A phenylalanine sits in a short helix just before the end of the target's chain, at one edge of a broad site that runs across strands and loops. The target is CheW from Fusibacter, a positive regulator of CheA activity in chemotaxis.

Target sequence: MRNRHVDDVGEIKNMPKEIIKYLTFQVDKEVYGFDINFIVDINRIQEITLVPQQDAYVKGVINLRGQIIPVIEIRARFGKSVRAYDDRTCIIVMNFEEYTVGVIVDTVLEVVSVEKDQITSQKNFDKKSRFVQGITKSNDYMITLMDIEKLLFE

Starting minibinder, 65 residues: MPPRSDRAERFYERVRRRAQEDVGIDLERFPPVSPEEVREWRERFLRHAPWFTSPEAVREYRRRR

Folding the sequences together gives this model.
């Protein structure tokens, strides 16, 4: 006996699907995604107080609503050259556990919904593979989905 | 209770300590983001997220931020 409903098109219907929402953004022409559950805001680029660090991808800190939070330059995290900021440049404010960190990206695109079973766990993304959770396709774009903890703190 | 990431804690404390010691930022005047503030920011953000259907919509949202 079948234990699920299949409609006229042969799709599994009325079964709960695990959907994950991602905020998509660009670095150069490549599209990436952050699980929206880790995002607390999107801000325009603002003045960054540079802080000397060992890690080149840590740009410094910003004052966000009276709070000082670290800011990461994603281009530097990917081993790319840093570009001048413009009107499209965003700070994606992330929260992981009790730590709030800003991530500078070239531009933010949109929120997409992705079925978890449409995420392919690929291991051949050379320069960023250790920060990659998987890949998916949405609206004719290939989207590289980021592992937030690894991206921010490894 | 899920364990706190040691790497995240070390990263965060290192950056904030260097901001104080090397740049002179007075961390006592700039407290850490409280869990309640994060929850409020997140809830407000998530109420707007269904409307982020294009880059232009996102730019309009962030213009007020």
């Amino acid at each position: 006996m079948r234990n699920r409903h299949v409609d006229d098109v042969g799709e599994i219907k009325n079964m709960p699907k695990e959907i994950i929402k991602y905020l998509t953004f660009q670095v150069d022409k490549e599209v990436y995604g952050f699980d929206i559950n880790f995002i607390v805001d999107i801000n325009r680029i603002q003045e960054i107080t540079l802080v000397p660090q060992q890690d080149a991808y840590v740009k410094g800190v910003i004052n966000l609503r009276g709070q000082i939070i670290p800011v990461i330059e994603i281009r530097a995290r990917f081993g790319k050259s840093v570009r001048a900021y413009d009107d499209r440049t965003c700070i994606i404010v992330m929260n992981f556990e009790e730590y709030t960190v800003g991530v500078i990206v070239d531009t933010v695109l949109e929120v997409v919904s992705v079925e978890k079973d449409q995420i392919t766990s690929q291991k051949n993304f050379d320069k960023k593979s250790r920060f990659v959770q998987g890949i998916t396709k949405s609206n004719d774009y290939m989207i590289t989905l980021m592992d937030i903890e690894k991206l921010l703190f490894e | 209770m899920p364990p706190r990431s040691d790497r995240a804690e070390r990263f965060y404390e290192r950056v904030r300590r260097r901001a104080q010691e090397d740049v002179g930022i007075d961390l006592e005047r700039f407290p850490p983001v409280s869990p309640e503030e994060v929850r409020e920011w997140r809830e407000r953000f998530l109420r707007h997220a269904p409307w982020f259907t294009s880059p232009e919509a996102v730019r309009e949202y962030r213009r007020r931020r």

The binder's first helix lies against target Phe153, Tyr99 and Pro70, its second crosses target Val40 and Gln67, and its third reaches target Ile42 and Leu109. Every structure and verdict here comes from computation, with no affinity measured. Each variant is built on the best design so far, called the template, and all swaps are in the binder.

The first variant has tyrosine in place of Arg4, which grazes target Glu97 and Glu98, and proline in place of Val33, a loop residue packed and backbone-bonded to target Gln67. For predicted binding, the pair is beneficial, and this becomes the template. Tyr4 rests on target Phe96 and Glu149, Pro33 meets target Gln67, Ile69 and Thr100, and binder Pro31 gains a backbone hydrogen bond to target Ile68. Proline may steady the loop, though the credit cannot be divided.

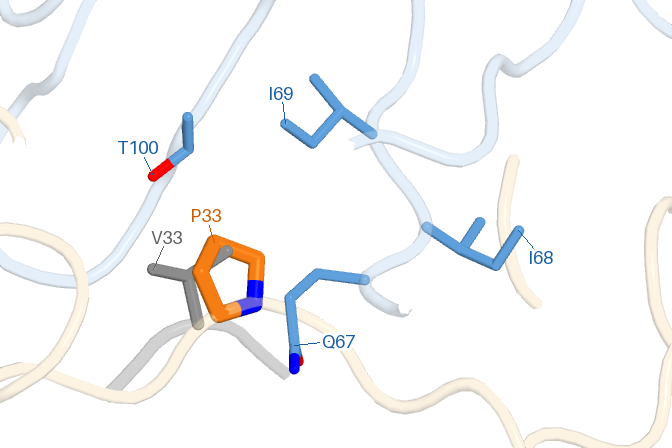
Proline (orange) in place of Val33 (gray), with target Gln67, Ile68, Ile69 and Thr100 in blue. Throughout, dashed lines are the polar contacts of just the one model drawn; the description keeps to bonds found in a majority of the models.

Next come tyrosine in place of Pro2, glycine in place of Pro3, alanine in place of Glu40 and valine in place of Arg62. Only Arg62 has steady contacts, lying on target Asn43, Arg44 and Cys90 and bonding to the Asp87 backbone. Predicted affinity comes out ahead, and all four swaps enter the template. Val62 trades that bond for packing on target Ile42. Removing a positive charge beside target Arg44 may help, although the other swaps could contribute.

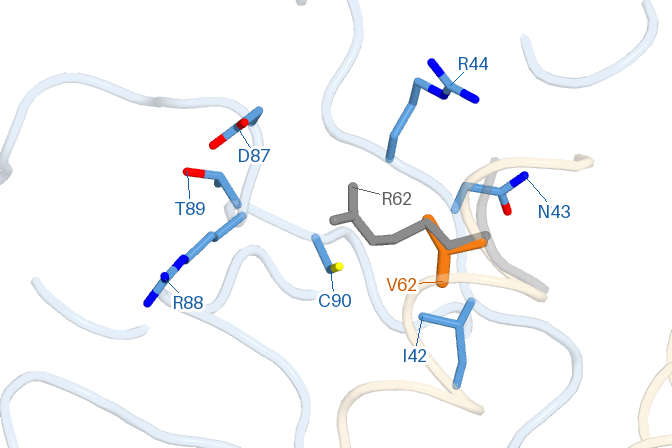
Valine in place of Arg62, near target Ile42, Asn43, Arg44, Asp87 and Cys90.

Methionine in place of Val38, which rests on target Val40 and Asn95, accompanies lysine in place of Tyr61, a hydrogen-bond partner of target Asp41. Against the template, this variant is predicted to bind far more weakly. Met38 additionally reaches target Thr100, but Lys61 finds no steady partner, and the binder's Pro31 backbone bond disappears. A flexible positive charge seems a poor substitute for the tyrosine, or methionine may displace the loop.

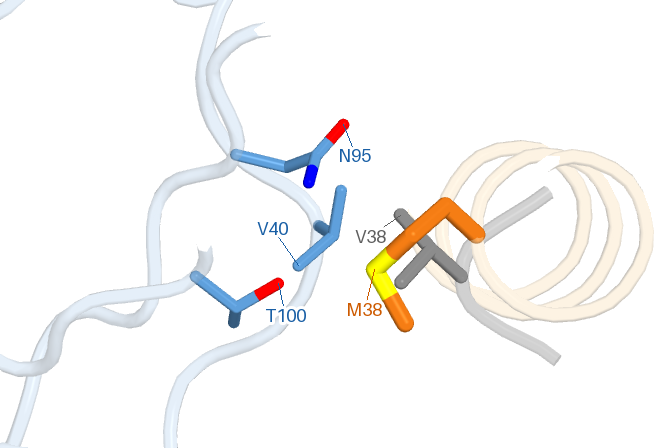
Methionine in place of Val38, beside target Val40, Asn95 and Thr100.

In the first helix, a variant puts tyrosine in place of Arg14, which contacts target Gln54, and alanine in place of Val15, which touches target Pro70. It is expected to fall far short of the template in binding. Tyr14 bonds to the backbone of target Pro52 and Gln54, and Ala15 still meets Pro70, but binder Arg7 loses its salt bridge to target Glu154. The altered bulk may shift the helix.

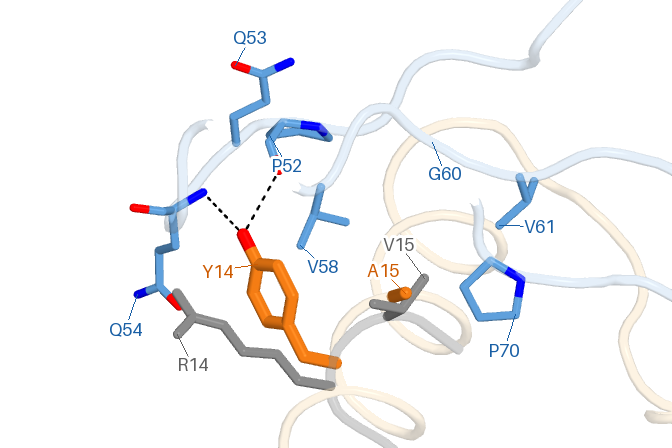
Tyrosine in place of Arg14 and alanine in place of Val15, near target Pro52, Gln54 and Pro70.

Histidine in place of Tyr12, which covers target Pro70, Tyr99, Thr100 and Val101, comes with glutamate in place of Ser54, at the fringe of target Leu109 and Glu110. Modelled binding is on par with the template's, and neither swap is kept. His12 packs on target Pro70, Tyr99 and Phe153 and bonds to the Thr100 backbone, while Glu54 stays peripheral. A smaller polar ring apparently serves at position 12.

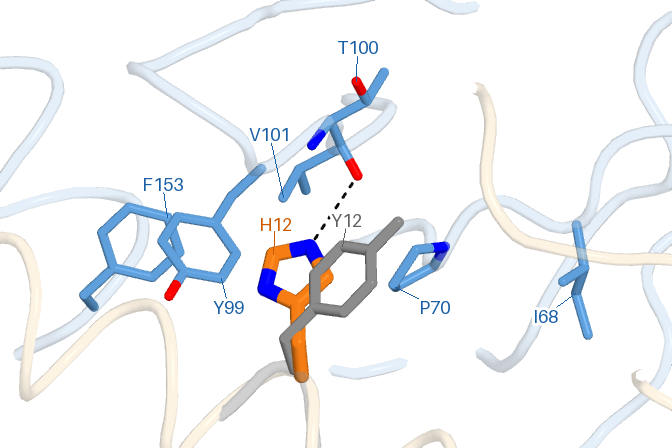
Histidine in place of Tyr12, among target Pro70, Tyr99, Thr100 and Phe153.

Another variant carries isoleucine in place of Phe11 and methionine in place of Arg29. Phe11 nestles among target Val58, Pro70, Ile72, Val101 and Phe153, whereas Arg29 only brushes target Gly66. The computed interaction is greatly weakened. Ile11 retains just Phe153, and Met29 holds nothing steadily. The likely cause is that a short, branched side chain cannot fill this hydrophobic pocket.

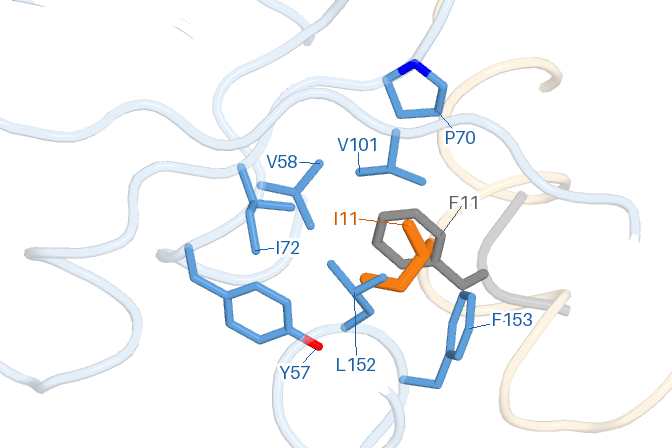
Isoleucine in place of Phe11, facing target Val58, Pro70, Ile72, Val101 and Phe153.

Leucine in place of Phe11, in the same pocket, joins proline in place of Arg18, serine in place of Glu37 and asparagine in place of Tyr61. The latter three originals touch target Val51, Gln67 and Asp41, respectively. For predicted binding, the set is strongly detrimental. Leu11 reaches only target Val58 and Phe153, and Asn61 loses Asp41, while Pro18 and Ser37 keep their partners. An underfilled pocket, a missing bond and a proline within a helix are all plausible costs.

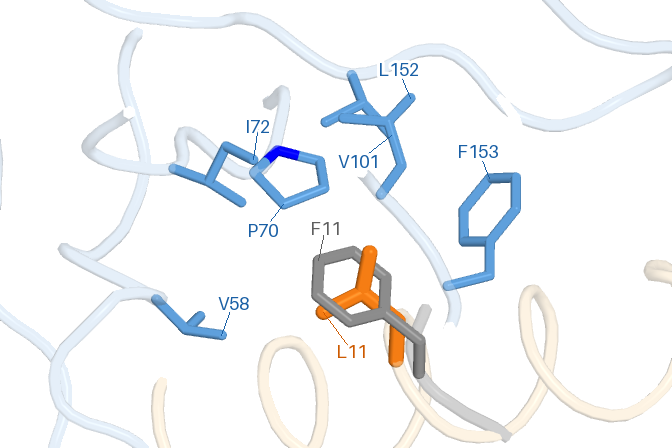
Leucine in place of Phe11, with target Val58, Pro70, Ile72, Val101 and Phe153.

Tryptophan in place of Asp22, which lies on target Pro52, is paired with methionine in place of Pro55, which lies on target Leu109. Predicted affinity comes out far behind the template's. Both contacts survive, and Met55 adds a backbone bond to Leu109. However, binder Arg18 and Val23 leave target Val51, and the Pro31 backbone bond goes. The bulky tryptophan may unsettle the end of the first helix.

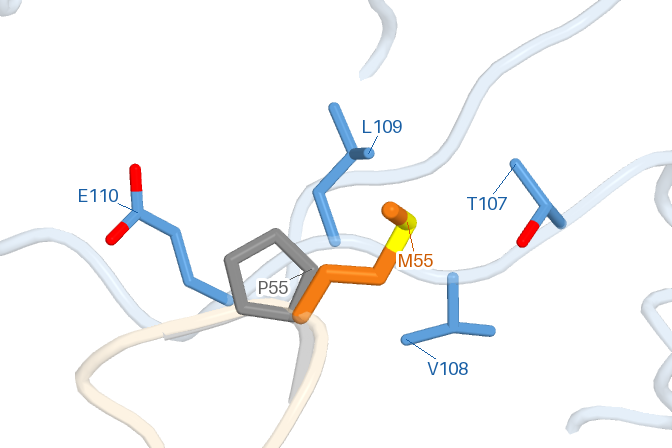
Methionine in place of Pro55, along target Thr107, Val108, Leu109 and Glu110.

Leucine in place of Ala19, which scarcely reaches target Val51, comes with asparagine in place of Tyr61, the partner of target Asp41. Versus the template, the variant is modelled as binding much more weakly. Leu19 packs on target Val51 and Val61, but Asn61 makes no lasting contact and binder Ile25 leaves target Ile68. Every variant lacking Tyr61 has fared badly, suggesting that its reach to Asp41 matters, though it is never swapped alone.

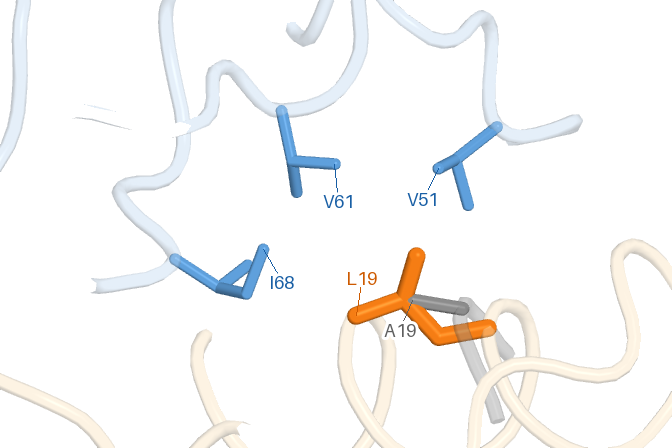
Leucine in place of Ala19, near target Val51, Val61 and Ile68.

The next variant has methionine in place of Pro32, which skims target Gln67 and Ile68, and alanine in place of Phe45, which spans target Ile36, Ile39, Val40, Asp41 and Ile42. It is expected to fall short of the template in binding. Met32 gains packing on target Ile68 and Pro70, but Ala45 hardly reaches the surface. Uncovering that largely hydrophobic patch probably outweighs the gain.

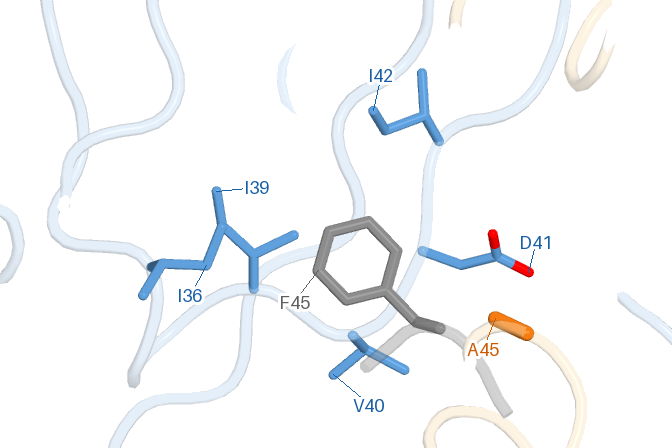
Alanine in place of Phe45, opposite target Ile36, Ile39, Val40, Asp41 and Ile42.

Leucine in place of Phe45, over that same patch, accompanies glutamate in place of Pro55, against target Leu109. Predicted binding matches the template's, and the template stays. Leu45 keeps the patch except for Ile36. Glu55 forms a salt bridge with target Arg88 and hydrogen bonds with target Thr107 and the Leu109 backbone. Leucine may be large enough here, or the glutamate may offset a loss.

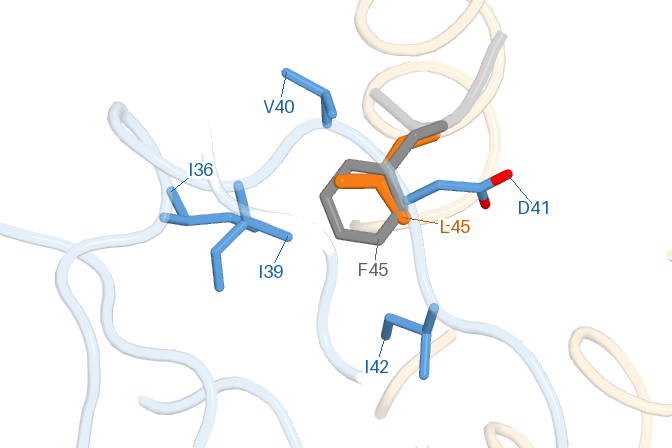
Leucine in place of Phe45, over target Ile36, Ile39, Val40, Asp41 and Ile42.

Methionine in place of Phe11, the occupant of the pocket beside target Phe153, comes with proline in place of Arg29, marginally touching target Gly66. The predicted interaction is severely weakened. No reliable binding arrangement emerges, so new contacts cannot be read. The result fits a need for the aromatic ring, although proline could also distort the loop.

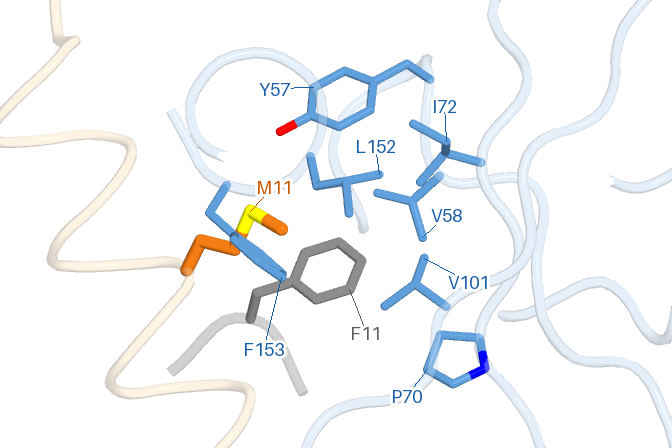
Methionine in place of Phe11, overlaid on the earlier design's pose, near target Val58, Pro70, Ile72 and Phe153.

Histidine in place of Arg7, which is salt-bridged to target Glu154, is combined with arginine in place of Thr53, at the margin of target Glu110. For modelled binding, these swaps are highly detrimental. His7 touches Glu154 without the salt bridge, and Arg53 stays marginal. A shorter, mostly neutral side chain probably anchors the first helix less well, and binder Glu9, Tyr12 and Arg18 all lose some packing.

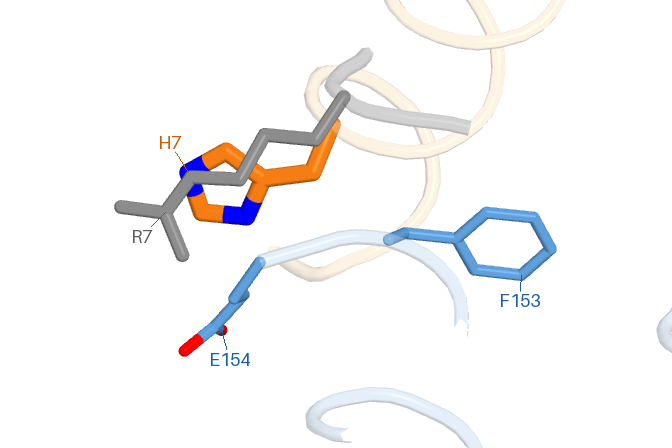
Histidine in place of Arg7, beside target Phe153 and Glu154.

Histidine in place of Phe52, which packs on target Val111 and pairs with its backbone, comes with alanine in place of binder Val58, which rests on target Val108. Computed affinity comes out well behind the template's. His52 has no stable contact, and Ala58 only grazes the target. This strand appears to need hydrophobic cover, but the two losses cannot be separated.

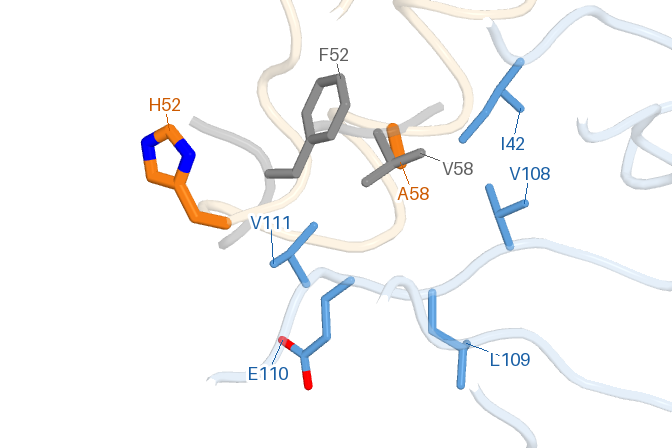
Histidine in place of Phe52 and alanine in place of Val58, near target Val108, Leu109 and Val111.

A further variant has tyrosine in place of Arg16, which lacks a steady contact in the template, and glutamine in place of Glu37, hydrogen-bonded to target Gln67. It is predicted to bind more tightly and becomes the template. Tyr16 packs on target Ile68 and Pro70 and bonds to the Ile68 backbone, while Gln37 simply rests on Gln67. The ring's combination of packing and hydrogen bonding is the likelier source of the gain, though it is not isolated.

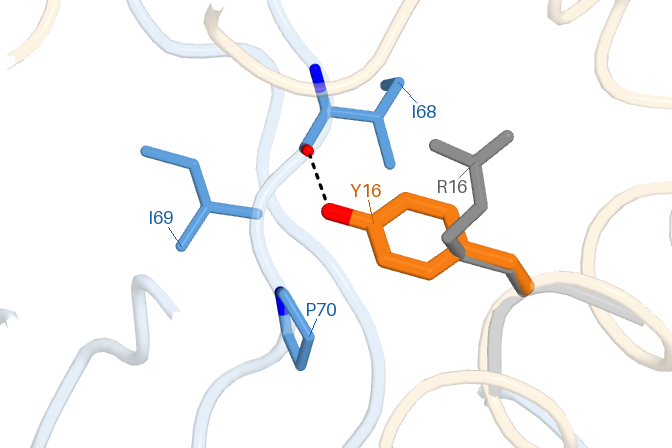
Tyrosine in place of Arg16, against target Ile68, Ile69 and Pro70.

Glutamate in place of Asp22, on target Pro52, is paired with threonine in place of Ser54, loosely beside target Leu109 and Glu110. The variant is expected to equal the template in binding and is set aside. Both positions keep their contacts, as might be anticipated for conservative swaps at the rim.

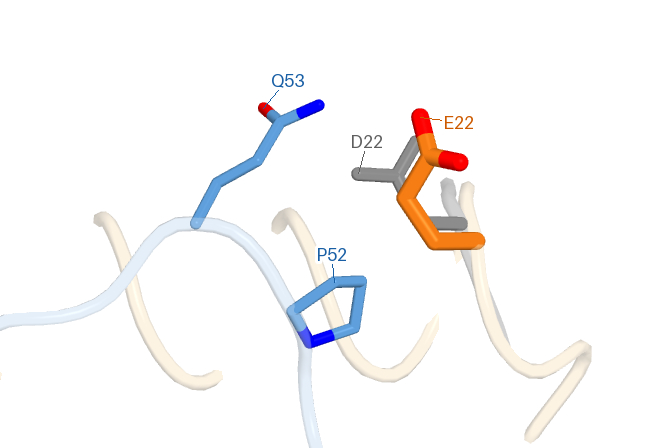
Glutamate in place of Asp22, beside target Pro52 and Gln53.

Serine in place of Arg18, arginine in place of Ile25, histidine in place of Trp41 and lysine in place of Arg59 come together. Arg18 bonds to target Gln53, Ile25 touches target Ile68, and Arg59 sits near the like-charged target Arg88. Trp41 spreads across target Val40, Leu64, Arg65, Gln67 and Ile69. Predicted binding is much worse than the template's. His41 retains only target Arg65 and Arg25 loses Ile68, while Ser18 bonds to the target's Pro52 backbone and Lys59 brushes its Thr107. Lost hydrophobic packing is the probable cost.

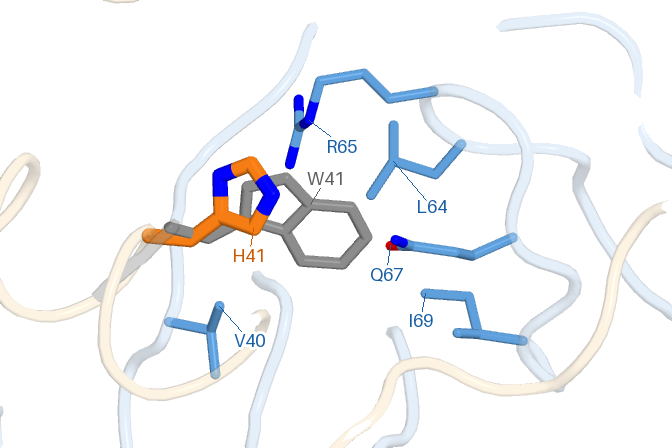
Histidine in place of Trp41, among target Val40, Leu64, Arg65, Gln67 and Ile69.

Arginine in place of Glu9, in slight contact with target Tyr99, accompanies glutamate in place of Asp22, on target Pro52. The modelled interaction is preserved, and the template stays. The contacts are unchanged, suggesting that charge at position 9 matters little.

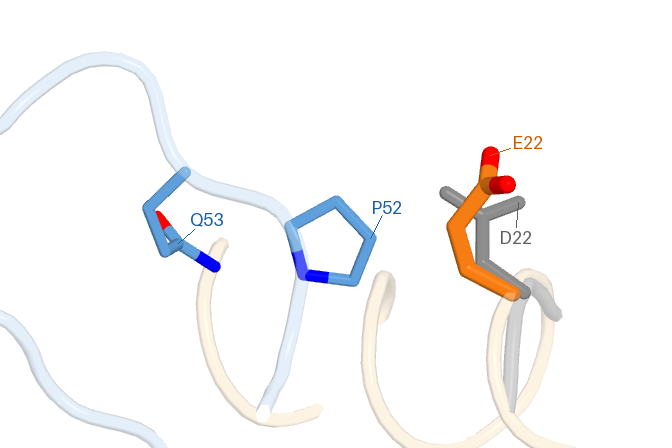
Glutamate in place of Asp22, next to target Pro52 and Gln53.

The best design overall carries Tyr2, Gly3, Tyr4, Tyr16, Pro33, Gln37, Ala40 and Val62. Its interface is confidently modelled, and it is predicted to bind far better than the starting design.

Final sequence: MYGYSDRAERFYERVYRRAQEDVGIDLERFPPPSPEQVRAWRERFLRHAPWFTSPEAVREYVRRR

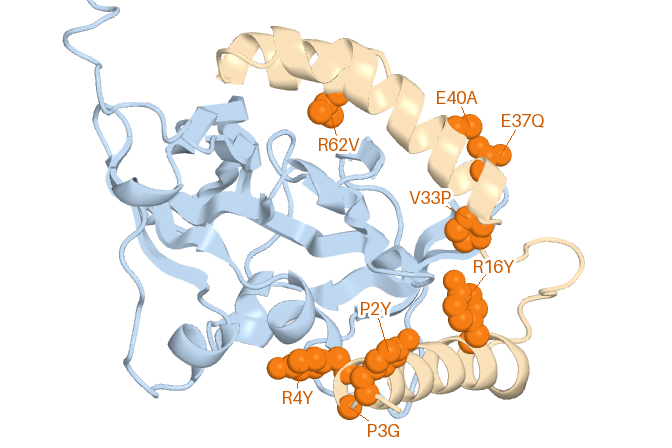
The final complex, with the target pale blue, the binder pale orange and the side chains that differ from the start as orange spheres.

The predictions favor a binder that covers this target's hydrophobic patches with large side chains. In the first helix, that means Phe11 in the pocket by target Phe153, a ring at position 12, and Tyr16 on target Ile68 and Pro70. In the second, it means Trp41 beside target Leu64 and Ile69, and phenylalanine or perhaps leucine at position 45. Binder Pro33 suits the connecting loop, while Phe52, Val58 and Val62 cover the target strands bearing Val111, Val108 and Ile42. The polar links worth keeping run from binder Arg7 to target Glu154 and from binder Tyr61 to target Asp41, whereas binder positions 9 and 54 appear tolerant.

The predictions disfavor aliphatic replacements for Phe11, alanine or polar residues at the hydrophobic anchors, and added contacts that come at the expense of existing ones. Because the swaps come in groups, each of these preferences remains an inference.